Researcher: Which surface does this antibody Fv cover on the LytTr DNA-binding domain-containing protein from Dokdonia?

Target: MDHKVSDNSKKSIECLYGKIAFPLQKGFRFEDISDIQYIIANGSYSKVYFRNQKQLLVSKNLKFYELKLWDREFMRIHPSTLINFNYIKELDRSEGGSVIMQDGKQLPISRQKRLELEALIRENS

Starting binder: VH: QVQLVQSGAEVVKPGASVKVSCKASGYTYNKMVIHWVRQAPGQGLEWIGSIYNFVDEKNYAQKFQGRATLTVDTSISTAYMELSRLRSDDTAVYYCTRPERGPDNLLAVWGKGTTVTVSS VL: DIVMTQTPLSLSVTPGQPASISCKSSQSLLYDDGNTYLSWYLQKPGQSPQSLIYKVSNRDSGVPDRFSGSGSGTDFTLKISRVEAEDVGVYYCGQNIELTGTFGSGTKVEIK

Predicted structure:
């Protein structure tokens, strides 16, 4: 049938599909999912790192974002760390394994998660 | 594209257990999300629980806590719902469901259902 | 558990006429992420349920634009602007503010 975006309701949904809302004290901040490099646990909070050096501290734990981003190119590589694998610069196998992100940050990865990540990269490249 | 293929009909005795399977396609990144819903004859829909394999998350409606067990085998892309200590009022069609895109439409895709009949 | 109350329980509609179904929840369905988690489903005779609308007003893929959803907080409405023969079935509202949810009792829509 008509796949053209002439339905304003459908168009609005697709415009928001690539965004995620981060809670603030009195509202939400909408960010493009594609701008998120990685998210690191900070106690019961999470710290979100964006491609432009921007950071955001949010009062949701890492599991909350893992669930919100389930169908995206994110992976929990360590109990403390959720990465967008579109921002991986290097996968380093030395000294227990680590992931180097585009901003230069070196993040620990467990052996099991490293094997999973390598498999996903091969499947999706 | 996205399909959910469920196991065939079961006839079981009261007090027994039943295990329904749901083979799911279209998942990426080794992440599976499956919800389970049942419908007794002539009745409405009843949510049983959900499993999110990538966060070690299994959720059960209170009515099914302790009787329902949800598992996933990612190597064959199959989810399972096991219901124990069956009673006659567990006779129902059991559906598996999943989201198709994003976290917001949780029951976007529905299996054809598995009829479980509890008969003495 | 959040109780979902649907009215009417059944509805007989002349083809081409509008239909409206109400769904009320026992507590707000607005979640702390700013979204309202109210969905509508249709179960046609002899079939599995199918998704129609999620997050109050978003039509699922392939759902005709004669279906529209509205509401906020605890009060929600599904409207069919012009009922067709293929719209016959039982309509359910459901909430999923958590990772499980609850359904309304259903509204049977028939053509008279």
């Amino acid at each position: 049938m008509d796949h053209k975006v002439s339905d304003n309701s459908k168009k609005s949904i697709e415009c928001l599909y690539g965004k995620i809302a981060f809670p603030l004290q009195k509202g939400f901040r909408f960010e493009d999912i594609s701008d998120i490099q990685y998210i690191i646990a900070n106690g019961s909070y999470s710290k979100v790192y964006f491609r432009n050096q921007k950071q955001l501290l949010v009062s949701k734990n890492l599991k909350f974002y893992e669930l919100k981003l389930w169908d995206r190119e994110f992976m929990r590589i360590h109990p403390s760390t959720l990465i967008n694998f579109n921002y991986i610069k290097e996968l380093d196998r030395s000294e227990g394994g680590s992931v180097i992100m585009q901003d230069g940050k070196q993040l620990p990865i467990s052996r099991q998660k490293r094997l999973e990540l390598e498999a996903l990269i091969r499947e999706n490249s | 594209q996205v399909q959910l293929v469920q196991s065939g009909a079961e006839v079981v005795k009261p007090g027994a257990s039943v295990k329904v399977s749901c083979k799911a396609s279209g998942y990426t990144y080794n992440k599976m999300v499956i919800h389970w819903v049942r419908q007794a004859p002539g009745q409405g829909l009843e949510w049983i629980g959900s499993i999110y394999n990538f966060v070690d998350e299994k959720n059960y409606a209170q009515k099914f806590q302790g009787r329902a067990t949800l598992t996933v085998d990612t190597s064959i892309s199959t989810a399972y719902m096991e219901l124990s200590r069956l009673r006659s009022d567990d006779t129902a069609v059991y559906y598996c469901t999943r989201p198709e895109r994003g976290p917001d439409n949780l029951l976007a895709v529905w299996g054809k259902g598995t009829t479980v009949t509890v008969s003495s | 558990d959040i109780v979902m109350t649907q009215t009417p329980l059944s509805l007989s509609v002349t083809p081409g006429q509008p239909a409206s179904i109400s769904c009320k929840s026992s507590q707000s369905l607005l979640y702390d992420d700013g979204n309202t988690y109210l969905s509508w489903y249709l179960q046609k005779p002899g079939q599995s349920p199918q998704s129609l609308i999620y997050k109050v007003s978003n039509r699922d893929s392939g759902v005709p634009d004669r279906f529209s959803g509205s509401g906020s907080g605890t009060d929600f409405t599904l409207k069919i602007s012009r009922v067709e023969a293929e719209d016959v079935g039982v309509y359910y509202c459901g909430q999923n503010i958590e990772l499980t949810g609850t359904f309304g009792s259903g509204t049977k829509v028939e053509i008279k």

Modeller: A helix running from Lys63 to Leu69, and the following loop carrying Trp70. Structures and outcomes here are computed estimates, not measurements. HC and LC mark the binder's heavy and light chains, each numbered sequentially; unmarked residues are the target's.

Researcher: In CDR-H1, HC Tyr29 and Lys31 grip the Trp70 loop, while LC Tyr54 (framework) and Asn58 (CDR-L2) lack steady contacts. Is complex formation favoured by HC Y29S/K31N with LC Y54K/N58R?

Modeller: Disfavoured, as predicted, with no reliable pose. The shorter HC side chains may lose hydrogen bonds to Glu73 and the loop backbone.

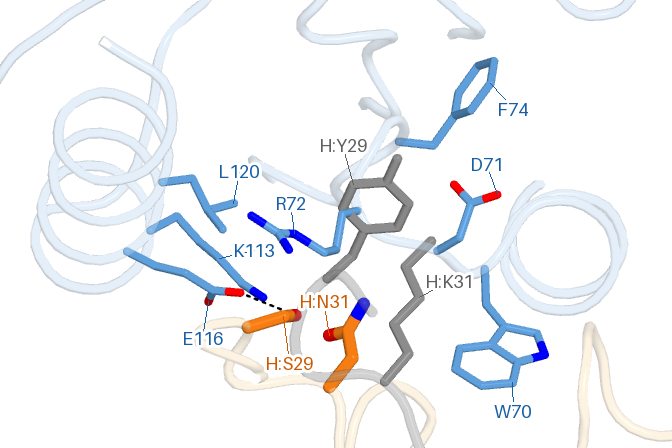
HC Y29S/K31N near Trp70, Arg72 and Phe74, with old side chains gray, new ones orange and target residues blue. Each close-up shows one of several predicted models, with close polar atoms joined by dashes; the discussion ignores those that don't recur across predictions.

Researcher: Say we engineer in HC N30G with LC Y31D/D32E/G34R. HC Asn30 grazes Leu120. In CDR-L1, LC Tyr31 brushes Lys60 and Phe64, LC Asp32 pairs with Lys60, and LC Gly34 skims Phe28. Gain, loss or no real change?

Modeller: A predicted gain, making this the parent sequence. The pose shifts: LC Lys55 pairs with Glu14 and LC Tyr54 meets Cys15. The mutated residues hardly touch the target, so the benefit may be indirect.

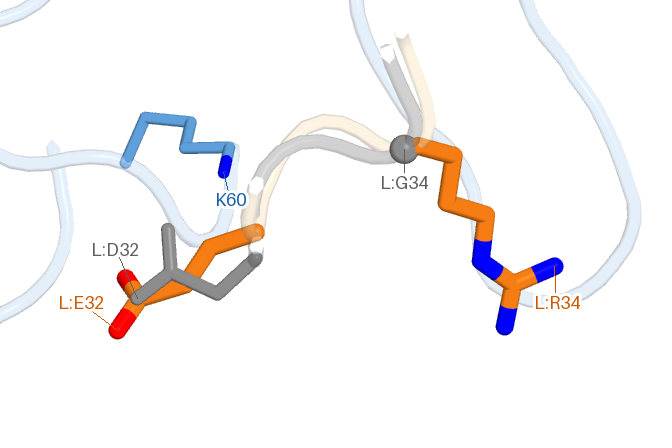
LC D32E/G34R with Lys60.

Researcher: In CDR-H3, the HC Gly102 backbone hydrogen-bonds to Asp71; LC Ser57 in CDR-L2 has no steady partner. How would HC G102E with LC S57N change engagement?

Modeller: Predicted engagement weakens sharply, leaving no dependable pose. A side chain may not fit where glycine approaches the target.

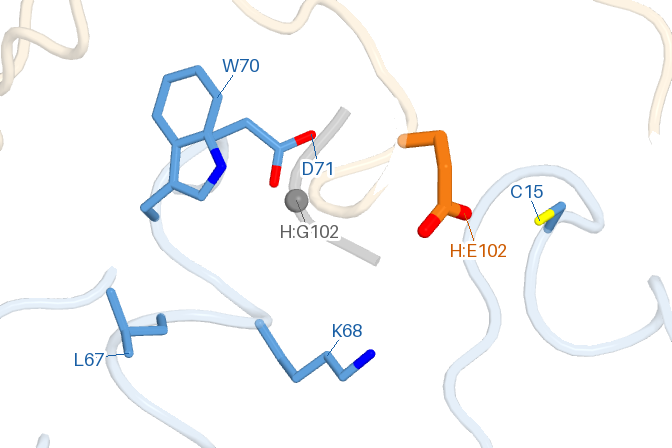
HC G102E near Trp70 and Asp71.

Researcher: HC Tyr27 rests on Leu120, HC Glu57 in CDR-H2 pairs with Lys63, and LC Lys55 with Glu14. Give a verdict on HC Y27F/E57D with LC K55H/S57Y: tighter, looser or the same?

Modeller: About the same in the model, so the parent sequence stays. HC Asp57 keeps the salt bridge, while the Leu120 and Glu14 contacts fade, suggesting they are dispensable.

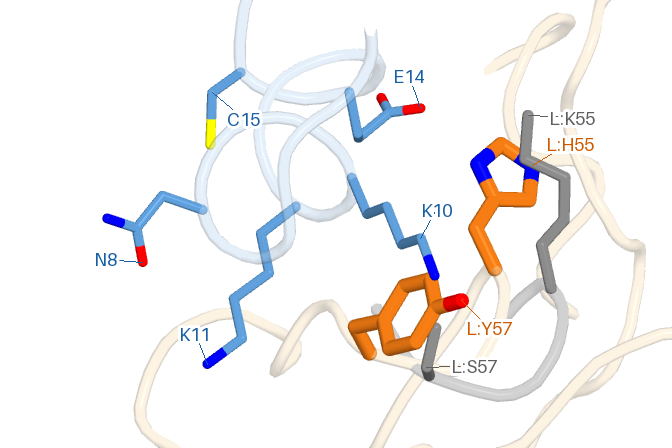
LC K55H/S57Y near Glu14 and Cys15.

Researcher: HC Phe54 in CDR-H2 lies against Glu66, Leu67 and Trp70, HC Pro99 in CDR-H3 against Trp70, and LC Tyr54 against Cys15; HC Gly30 is free. Is binding favoured by HC G30N/F54Y/P99A with LC Y54F?

Modeller: Strongly disfavoured, by prediction, and the pose is uncertain. Disturbed packing around Trp70 is a plausible cause.

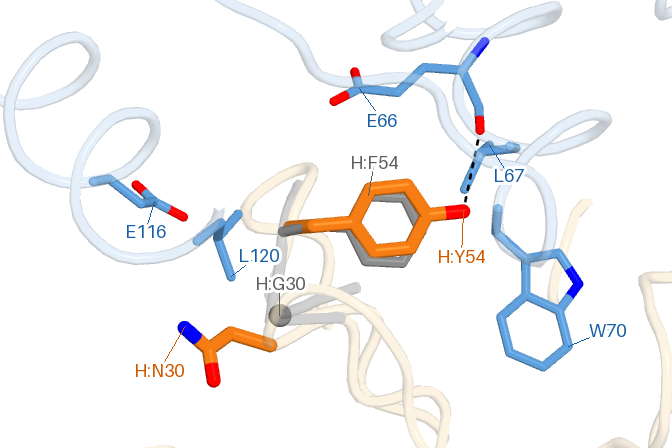
HC F54Y/G30N with Glu66, Leu67, Trp70 and Leu120.

Researcher: Say we make HC Y27V/E57D/P99I with LC K55R, at the contacts with Leu120, Lys63, Trp70 and Glu14 respectively. Gain or loss?

Modeller: A large predicted loss, without a trustworthy pose. HC E57D was tolerated earlier, so suspicion falls elsewhere, perhaps on losing proline's rigid ring.

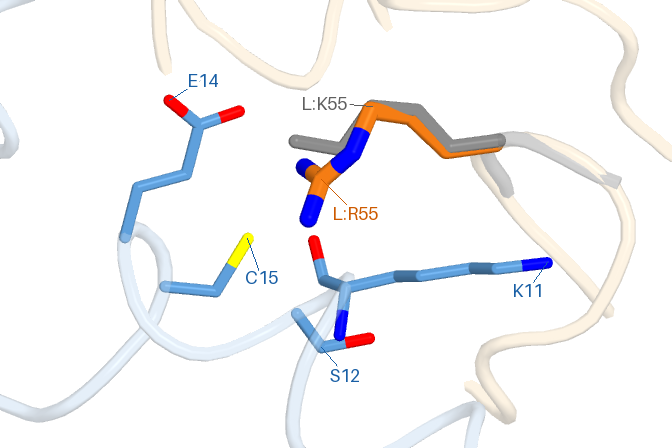
LC K55R near Glu14 and Cys15.

Researcher: HC Glu100 in CDR-H3 grazes Trp70 and Asp71. How would HC F54Q/E100W/G102E with LC Y54G, which also alters the helix, Asp71 and Cys15 contacts, change engagement?

Modeller: Modelled engagement weakens greatly, and no clear pose emerges. Polar glutamine probably suits Leu67 and Trp70 poorly, and HC Gly102 again gains a side chain.

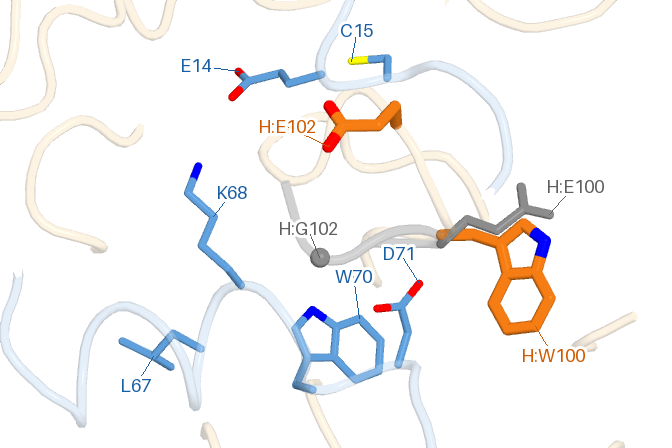
HC G102E/E100W near Trp70 and Asp71.

Researcher: LC Asp33 touches Phe64 and pairs with Lys68; LC Leu99 in CDR-L3 contacts Leu67. Your verdict on HC F54M with LC D33Y/Y54K/L99D, which also changes the helix and Cys15 partners?

Modeller: Predicted to be far looser, with no convincing pose. Removing a salt bridge and putting charge beside Leu67 could both hurt.

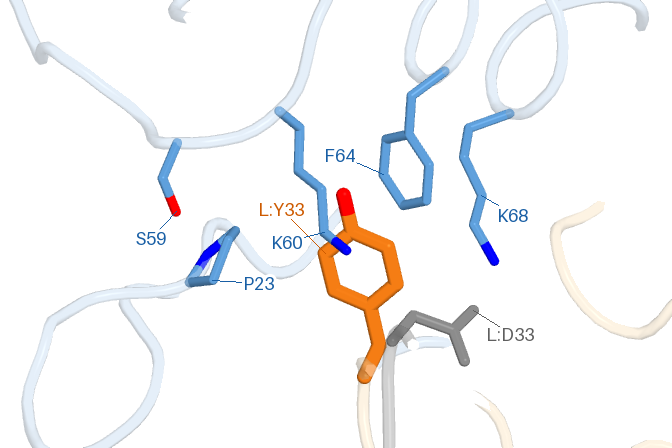
LC D33Y near Lys60, Phe64 and Lys68.

Researcher: LC Asn58 brushes Ser12. Is the complex favoured by HC E57W/G102A with LC N58D/L99R, which also replaces the partners of Lys63, Asp71 and Leu67?

Modeller: Heavily disfavoured in the prediction, with the pose unresolved. Tryptophan cannot form the Lys63 salt bridge, and even alanine may crowd HC position 102.

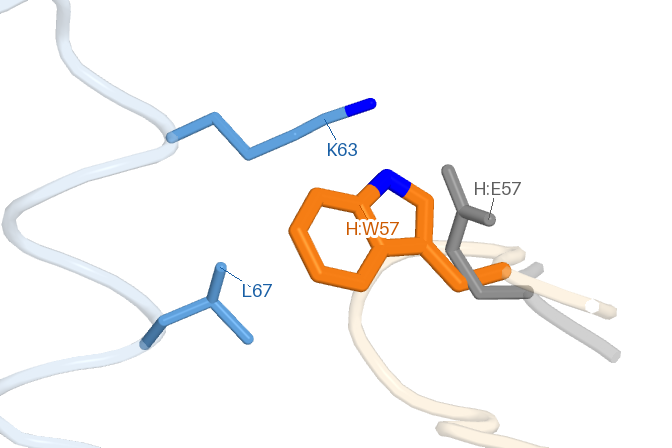
HC E57W with Lys63 and Leu67.

Researcher: HC Thr28 (CDR-H1) and LC Ile97 (CDR-L3) lack steady contacts; in CDR-H3, HC Arg101 skims Trp70 and Asp71, and HC Asp104 skims Cys15. Say we introduce HC T28I/R101K/D104G with LC I97S. Gain or loss?

Modeller: A computed gain, giving a new parent sequence. In a shifted pose, HC Ile28 lies against Trp70 and Asp71, and LC Asp31 pairs with Lys68, though LC Lys55 leaves Glu14. Extra nonpolar cover for Trp70 may help, but no mutation is isolated.

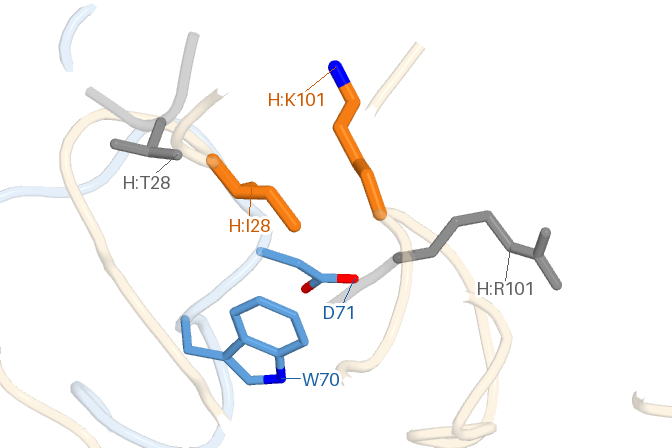
HC R101K/T28I with Trp70 and Asp71.

Researcher: HC Phe54 still covers Glu66, Leu67 and Trp70, and HC Pro99 meets Trp70. How would HC F54G/P99V change engagement?

Modeller: It is expected to weaken it greatly. Valine still reaches Trp70, but glycine loses Leu67 and Trp70, implicating the missing ring.

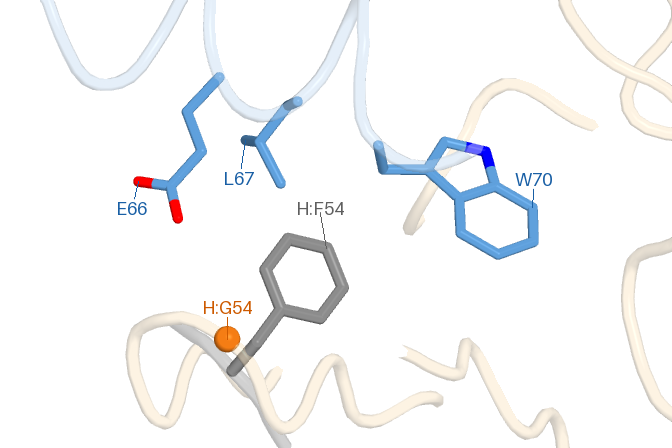
HC F54G with Glu66, Leu67 and Trp70.

Researcher: HC Tyr52 in CDR-H2 leans on Leu67, and HC Pro103 in CDR-H3 on Tyr17. Your verdict on HC Y52H/P103N?

Modeller: Tighter, as modelled, so it becomes the parent sequence. Histidine only grazes Leu67 and asparagine has no steady partner; the contacts don't explain the improvement.

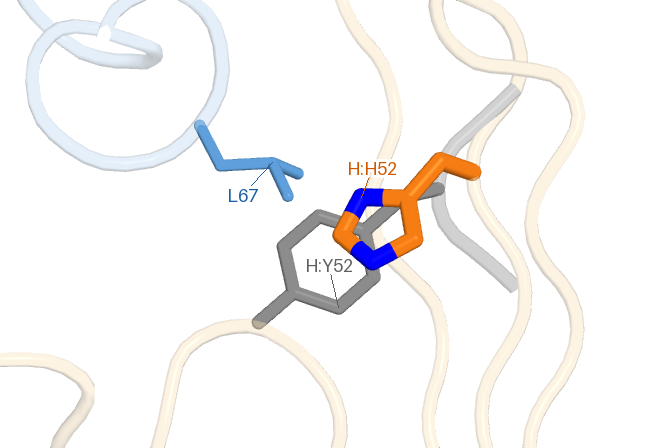
HC Y52H with Leu67.

Researcher: LC Glu32 now meets Lys60 and Phe64. LC Arg34 hydrogen-bonds to the Ile13 and Cys15 backbone and lies against Phe28 and Phe30. Is binding favoured by HC F54W with LC E32W/R34F/L99W, which also enlarges Leu67's neighbours?

Modeller: Strongly disfavoured, the prediction says. The pose shifts and the new rings find packing, but the Lys60 salt bridge and those backbone bonds disappear. Bulk apparently cannot replace polar pairing here.

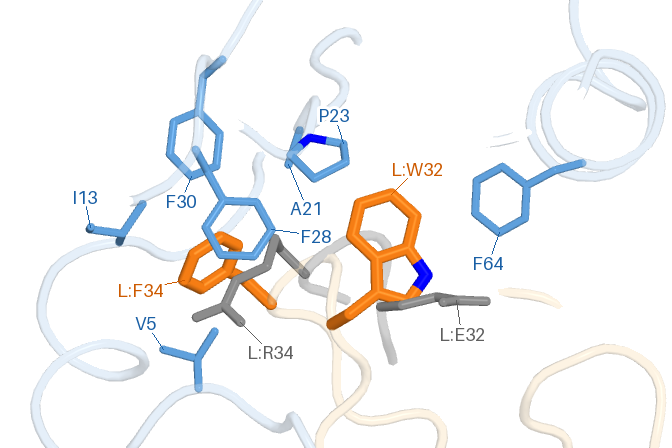
LC R34F/E32W near Ile13, Phe28, Phe30 and Phe64.

Researcher: LC Leu30 in CDR-L1 brushes Ser12 and Glu14. Say we combine LC L30T with HC F54Y, on Glu66, Leu67 and Trp70. Gain or loss?

Modeller: A predicted loss. Tyrosine keeps those contacts, but threonine has no steady ones, and LC Glu32 and Arg34 lose some of theirs. CDR-L1 may be unsettled, though either mutation could be responsible.

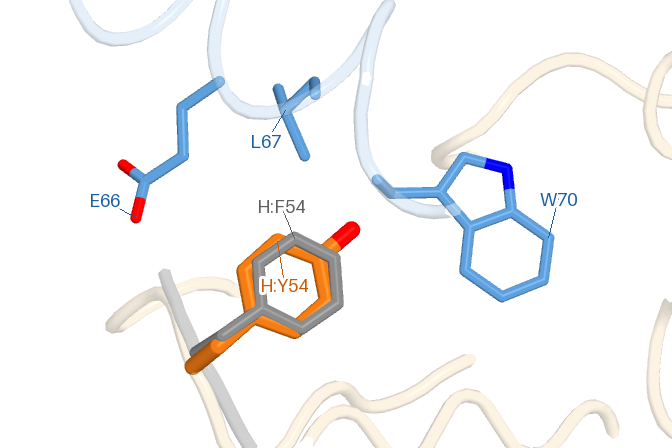
HC F54Y with Glu66, Leu67 and Trp70.

Researcher: Which design comes out best?

Modeller: The one carrying HC T28I/N30G/Y52H/R101K/P103N/D104G and LC Y31D/D32E/G34R/I97S, predicted to bind far better than the start.

Its sequence: VH: QVQLVQSGAEVVKPGASVKVSCKASGYIYGKMVIHWVRQAPGQGLEWIGSIHNFVDEKNYAQKFQGRATLTVDTSISTAYMELSRLRSDDTAVYYCTRPEKGNGNLLAVWGKGTTVTVSS VL: DIVMTQTPLSLSVTPGQPASISCKSSQSLLDEDRNTYLSWYLQKPGQSPQSLIYKVSNRDSGVPDRFSGSGSGTDFTLKISRVEAEDVGVYYCGQNSELTGTFGSGTKVEIK

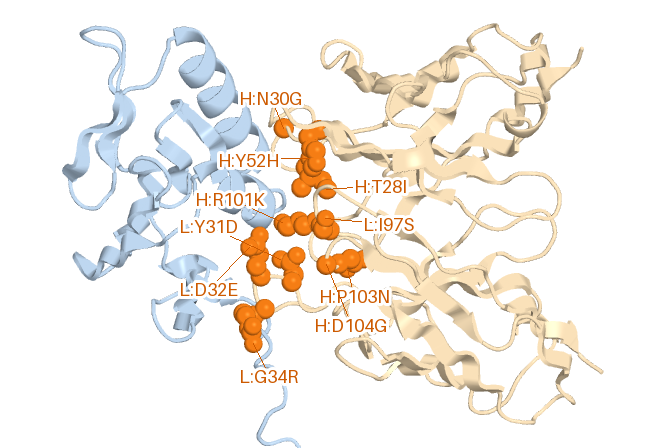
The final complex, target pale blue and binder pale orange, with side chains differing from the start as orange spheres.

Researcher: What does this target want from a binder?

Modeller: The predictions favour nonpolar cover for Leu67 and Trp70, from HC Ile28, Val33, Phe54, Val55 and Pro99 and LC Leu99. They favour hydrogen bonds to the Trp70 loop from HC Tyr29, Lys31 and Gly102, and from LC Arg34 to the backbone around Cys15. Acidic side chains suit the lysines: HC position 57 for Lys63, LC 32 for Lys60, and LC 31, 33 and 98 for Lys68. They argue against replacing HC Phe54, Pro99 or Gly102, putting charge at LC 99, or trading salt bridges for aromatic bulk, although each was only tried alongside other mutations.